Q: The target is the uncharacterized protein YvdQ from Bacillus subtilis: MGILSGNPQDEPMHYGEVFGLWSYVMAGNKMVGNYQMLLNHVGDDDLKKLLRESIEKCQDEIKQVSTILKENGVALPPASPEPPTADLNDIPPGARFLDPDVAASAAAENAAGLVTCSKMMGQSIREDIAMMFGQFHMSKAATGAKYLRLLKNKGWLIPPPLHLQKHHEA

The starting minibinder is: SEEGTVDEVTPGKVTNAFGNPILALRLVFEDENGKRRILSRKEEAELEKDPKLFKKGMKLMSKAYLEAGEITKAEYDYYMEYLSQ

Predicted structure:
Amino acid sequence: MGILSGNPQDEPMHYGEVFGLWSYVMAGNKMVGNYQMLLNHVGDDDLKKLLRESIEKCQDEIKQVSTILKENGVALPPASPEPPTADLNDIPPGARFLDPDVAASAAAENAAGLVTCSKMMGQSIREDIAMMFGQFHMSKAATGAKYLRLLKNKGWLIPPPLHLQKHHEA
Amino acid sequence: SEEGTVDEVTPGKVTNAFGNPILALRLVFEDENGKRRILSRKEEAELEKDPKLFKKGMKLMSKAYLEAGEITKAEYDYYMEYLSQ
């Protein structure tokens, strides 16, 4: 995007940024496909809604990162076709992923995404790339809070051993 | 004429977007005369124009990041599945 100011200056990406952007798209494509497949297994309406939101946000991020790669002449990683939809009732019970496990998996993937965004912010020398991942990081923090609330509200969260104040145990 | 190859990755100092010095992995280029140098940021940007050098660079970065603990073995295997085609 052109800068309306009279002095726009962009440096070329360093190869760490190139790799970071390229790998973000490749991992993002896999995550979208995985979420779309898992959506077929989900019965809980709240989890369905949050997964659909996660897919949309991931697709938007992939589009933004892919634009930068294309502007710099970098070939995009491959994307797989969207998996077919399936009726939950057509999945044999022994083959179905259960809602608590799907939710935990999505929360874990979102948490890994937080770390990736933080690493990209820290290694980026282009301010537009650093700020873009900062925006992704804030968005993933908000999404993570939604997954945590869902896990707690549904009784699906298995917390780690809790630190309790001395003399005030729950 | 030969344009050279990217053979290795080495740490190099850069200043990140927040003004802090960091060590970033930098590509090392060997020209057709055997001379080695760390690529400038502009030269690194030019690598995507040669698909063979681009894929080689991505393989080198994947290996270096795995060895540094920055990506998992599963991530590495996933990237290499494509890059080795």

A: All structures and binding outcomes here are predicted rather than measured.

Q: The first mutant changes the binder's Leu27 to Ile in strand 2 and Phe54 to Arg in helix 2. The start has no reliable pose, so their contacts are unknown. Might this mutant be expected to bind more poorly?

A: Yes, poorer binding is expected. It has no reliable pose either, so contacts cannot explain why. The start remains the reference, the best design so far.

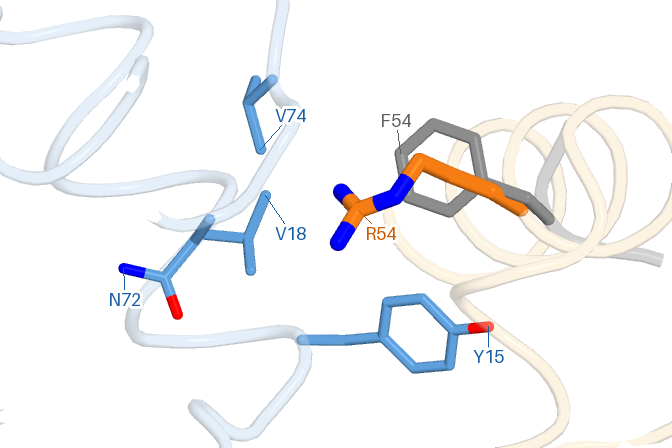
Phe54 to Arg near target Tyr15, Val18, Asn72 and Val74, with the old binder overlaid on the new pose (old side chain gray, new orange, target blue). These views use one predicted model apiece and draw its polar contacts as dashes; a bond that most other predictions lack is treated as absent in the text.

Q: Would you expect Asn16 to Asp and Ala17 to Pro, in a binder loop, to loosen its hold?

A: No, the predicted hold is about unchanged. Asp16 grazes target Gly122, and Pro17 makes no lasting contact. Neither edit is kept.

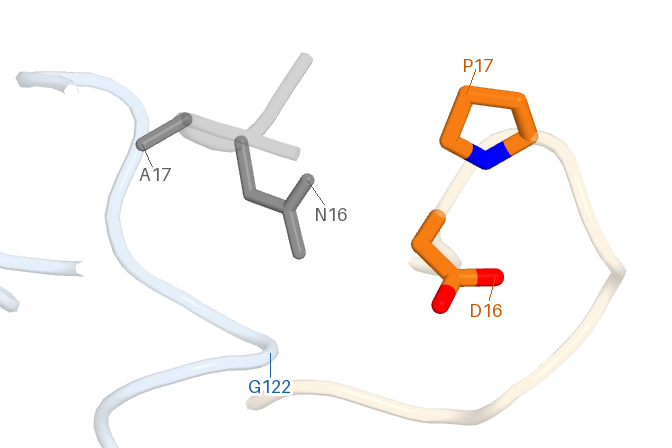
Asn16 to Asp and Ala17 to Pro, overlaid near target Gly122.

Q: Suppose the binder had Ala17 to Leu in that loop, Leu25 to Asn in strand 2 and Leu83 to Val in helix 3. Would it become a poorer binder?

A: Yes, a poorer one is predicted. With no dependable pose, the cause is unclear. All three are dropped.

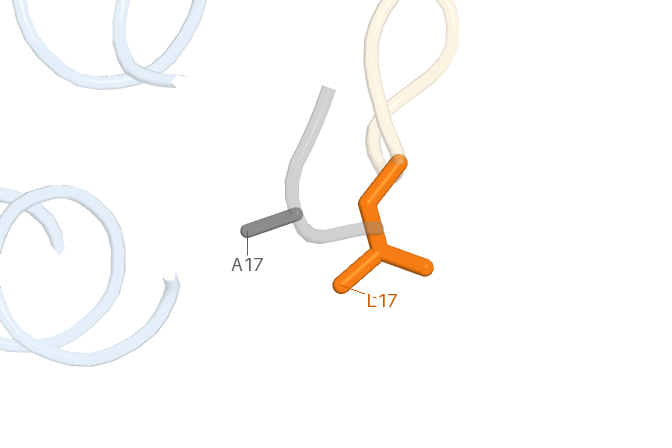
Ala17 to Leu, with the old binder overlaid on the new pose.

Q: Might Arg41 to Ala in binder helix 1, with Gly57 to Asn in helix 2, weaken binding?

A: Yes, weaker binding is expected. The binder's placement is still too uncertain to suggest a reason, and the reference stands.

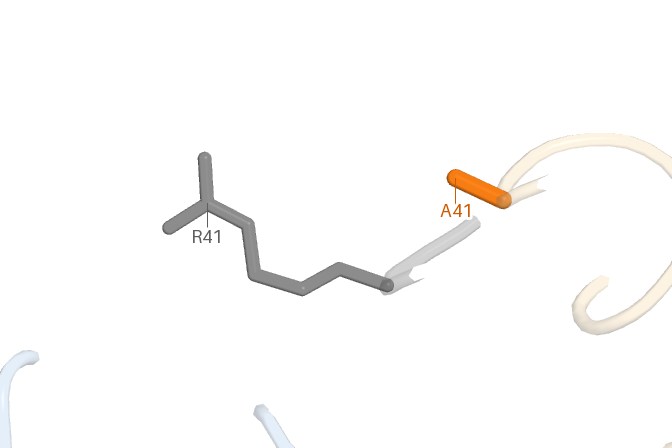
Arg41 to Ala, with the old binder overlaid on the new pose.

Q: Would you expect Glu48 to Phe, in binder helix 1, to loosen the hold?

A: No, the predicted hold tightens greatly. Phe48 settles against target Tyr15, Val18 and Val74. An aromatic ring probably suits this largely nonpolar patch, where a carboxylate would be costly to bury. This mutant becomes the reference.

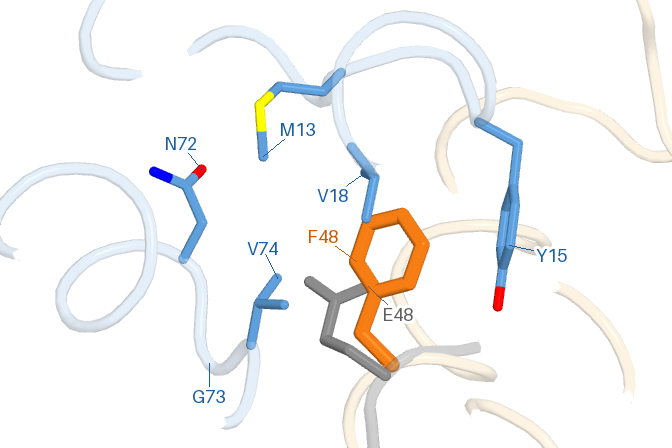
Glu48 to Phe among target Tyr15, Val18, Asn72 and Val74.

Q: Binder Leu27 now rests against target Tyr15. Suppose Leu27 to Ile were the only edit. Would that make a poorer binder?

A: Yes, a far poorer one is predicted, with no reliable pose. Isoleucine branches closer to the backbone, which may spoil the fit beside that tyrosine. Leu27 stays.

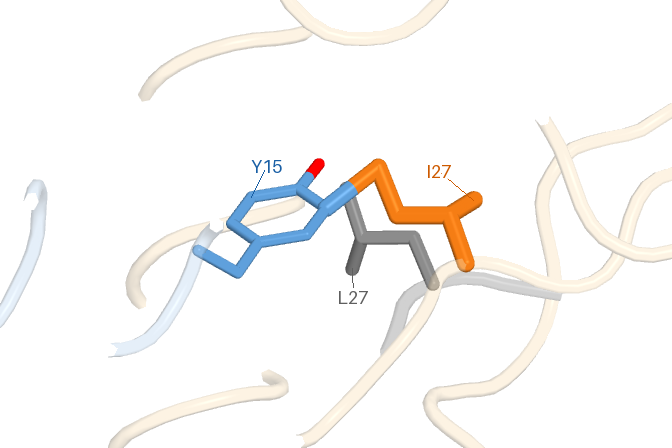
Leu27 to Ile beside target Tyr15.

Q: Binder Phe48 meets target Tyr15, Val18 and Val74, while binder Gly57 just brushes that tyrosine. Might Phe48 to Ile with Gly57 to Leu bind more poorly?

A: Yes, much poorer binding is expected, and the pose becomes uncertain. Isoleucine may cover the patch less well, or leucine may crowd it; the effects cannot be separated. Both are discarded.

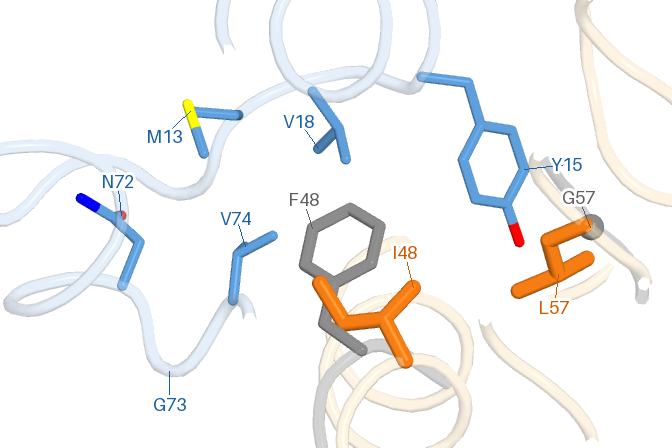
Phe48 to Ile and Gly57 to Leu near target Tyr15, Val18 and Val74.

Q: Next come Asn16 to Asp, Gly57 to Asn and, in binder helix 3, Tyr79 to Gln. Asn16 hydrogen-bonds to the backbone of target Gly122, Gly57 brushes target Tyr15, and Tyr79 lies against target Phe19, Trp22 and Ser23. Would you expect a looser hold?

A: No, a tighter one is predicted. Asp16 meets target Ser118 and Lys119, Asn57 packs against and hydrogen-bonds to target Tyr15, and Gln79 retains target Phe19 and Trp22. Binder Ala17 also shifts its backbone hydrogen bonding from target Ser124 to Ser118. The new bonds may help, but no edit can be credited alone. All three enter the reference.

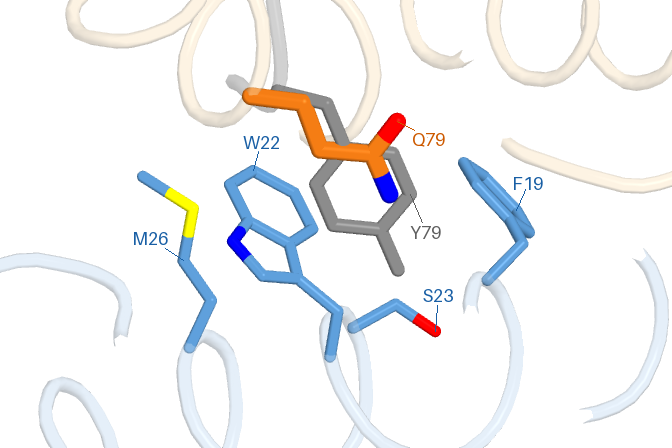
Tyr79 to Gln beside target Phe19, Trp22, Ser23 and Met26.

Q: Suppose the binder had Ala24 to Val in a loop, plus Leu53 to Pro and Met61 to Tyr in helix 2. Ala24 skims target Gln123, Leu53 skims target Tyr15, and Met61 contacts target Tyr15 and Phe19. Would it become a poorer binder?

A: No, it is predicted to be about as good. Val24 sits against target Gln123, Pro53 still skims target Tyr15, and Tyr61 adds target Gly16. Losses elsewhere, including a hydrogen bond from binder Ala17, may offset the gains. The reference is unchanged.

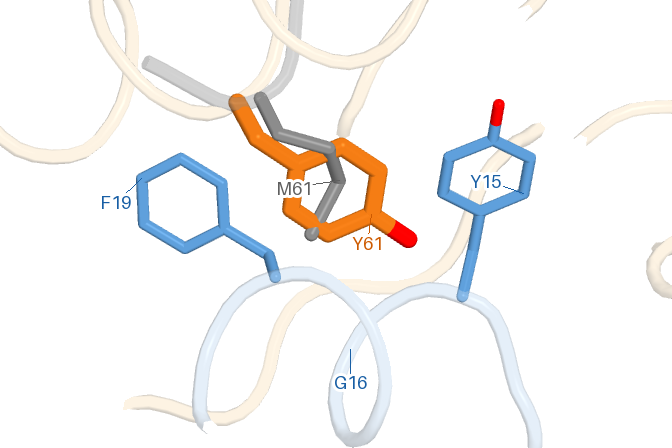
Met61 to Tyr beside target Tyr15, Gly16 and Phe19.

Q: In binder helix 3, Tyr78 touches target Met26 and Lys30, while Ser84 has no consistent partner. Might Tyr78 to Thr with Ser84 to Asn bind more poorly?

A: Yes, poorer binding is expected. Thr78 keeps target Met26 but loses Lys30, and Asn84 finds no steady partner. Threonine's shorter reach is a plausible cause, though not isolated. Neither edit is kept.

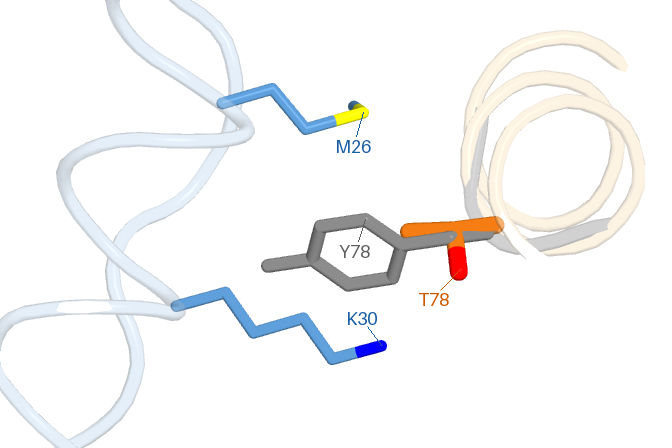
Tyr78 to Thr beside target Met26 and Lys30.

Q: Ser62, in binder helix 2, lies against target Phe19. Would you expect Ser62 to Val to loosen the hold?

A: Yes, the modelled hold loosens sharply, and no trustworthy pose remains. There may be too little room for a branched side chain, even a nonpolar one. Ser62 stays.

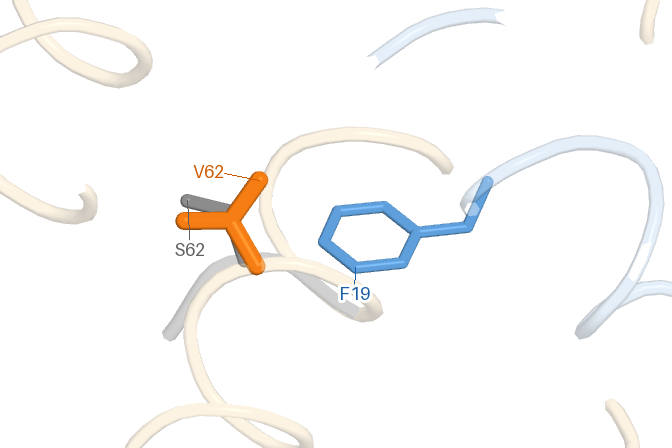
Ser62 to Val beside target Phe19.

Q: Suppose the binder had Tyr78 to Met, replacing the ring against target Met26 and Lys30. Would it become a poorer binder?

A: Yes, a far poorer one is predicted. Met78 keeps only target Met26, and the binder loop around Asp16 changes partners. Both replacements at 78 lose target Lys30, suggesting the ring helps span the two residues, though that does not explain the larger drop here. Tyr78 stays.

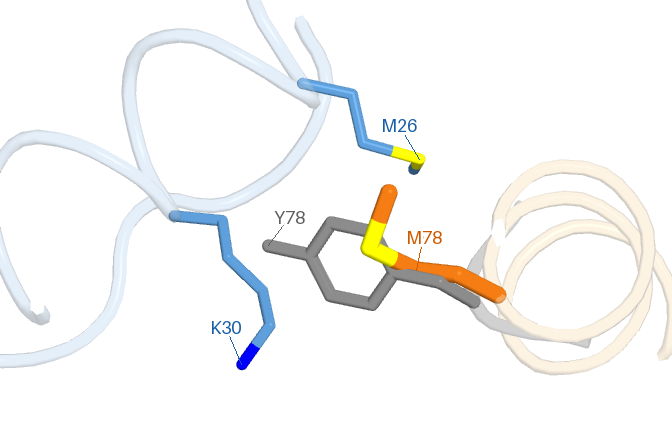
Tyr78 to Met beside target Met26 and Lys30.

Q: Binder loop residue Thr15 lightly touches target Gly122 and Gln123. Might Thr15 to Phe weaken binding?

A: Yes, far weaker binding is expected. Phe15 finds no stable contact and the pose shifts, with binder Asp16 leaving target Ser118 and Lys119 and binder Asn20 reaching target His14. The bulky ring may disturb how the loop sits. Thr15 stays.

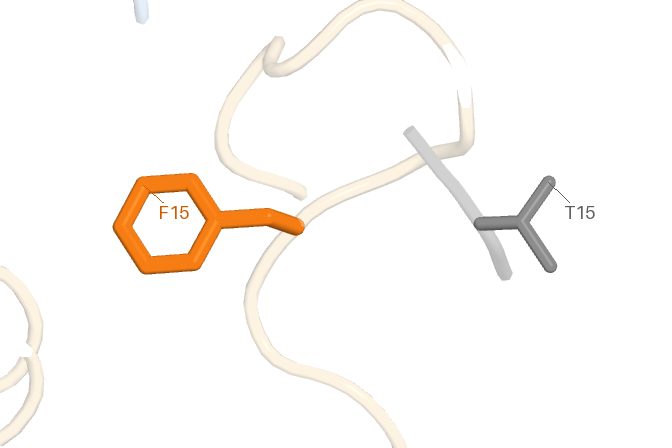
Thr15 to Phe, with the old binder overlaid on the new pose.

Q: Lys42, in binder helix 1, grazes target Pro12, and binder Gln79 contacts target Phe19 and Trp22. Would you expect Lys42 to Tyr with Gln79 to Tyr to loosen the hold?

A: No, the predicted hold tightens. Tyr42 rests on target Pro12, and the restored Tyr79 adds target Ser23 and Met26. Binder Arg41 also engages target Glu11, Pro12 and Met13, while binder Ser62 loses target Phe19. The rings probably cover more surface, though their shares are unknown. This becomes the reference.

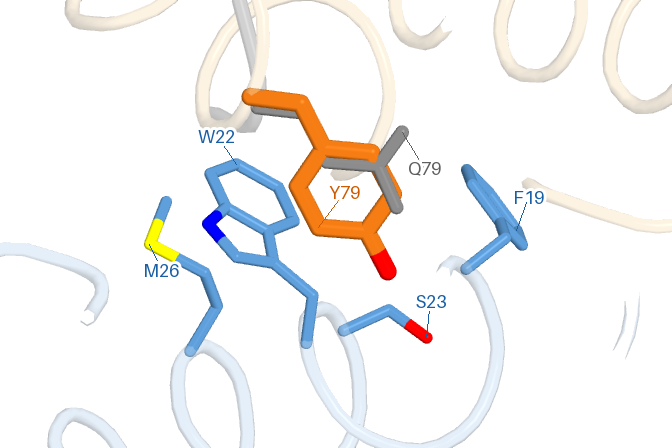
Gln79 to Tyr beside target Phe19, Trp22, Ser23 and Met26.

Q: Which design is best overall?

A: That last reference, predicted to bind far better than the start. It carries Asn16 to Asp, Lys42 to Tyr, Glu48 to Phe and Gly57 to Asn: SEEGTVDEVTPGKVTDAFGNPILALRLVFEDENGKRRILSRYEEAELFKDPKLFKKNMKLMSKAYLEAGEITKAEYDYYMEYLSQ

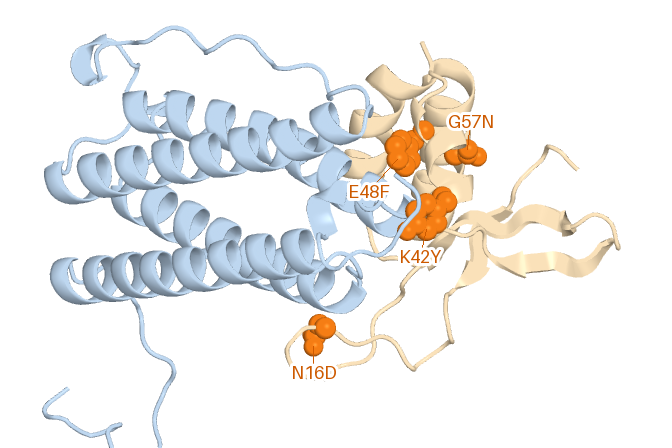
The final complex, target pale blue and binder pale orange, with side chains that differ from the start as orange spheres.

Q: What does this target want from a binder?

A: The predictions favor aromatic and nonpolar side chains around target Tyr15, Phe19 and Trp22. Binder Phe48 is the clearest case, joined around target Tyr15 by binder Leu27, Asn57 and Met58. They also favor tyrosines at binder 78 and probably 79, spanning the target helix from Phe19 to Lys30. Polar contacts complete the modelled interface: binder Arg41 and Glu70 form salt bridges with target Glu11 and Lys119 respectively, and the backbone of binder Ala17 hydrogen-bonds to target Ser118.

Shape appears to matter as much as hydrophobicity. In the binder, the predictions disfavor isoleucine at 27, valine at 62, phenylalanine at 15 and losing the ring at 78.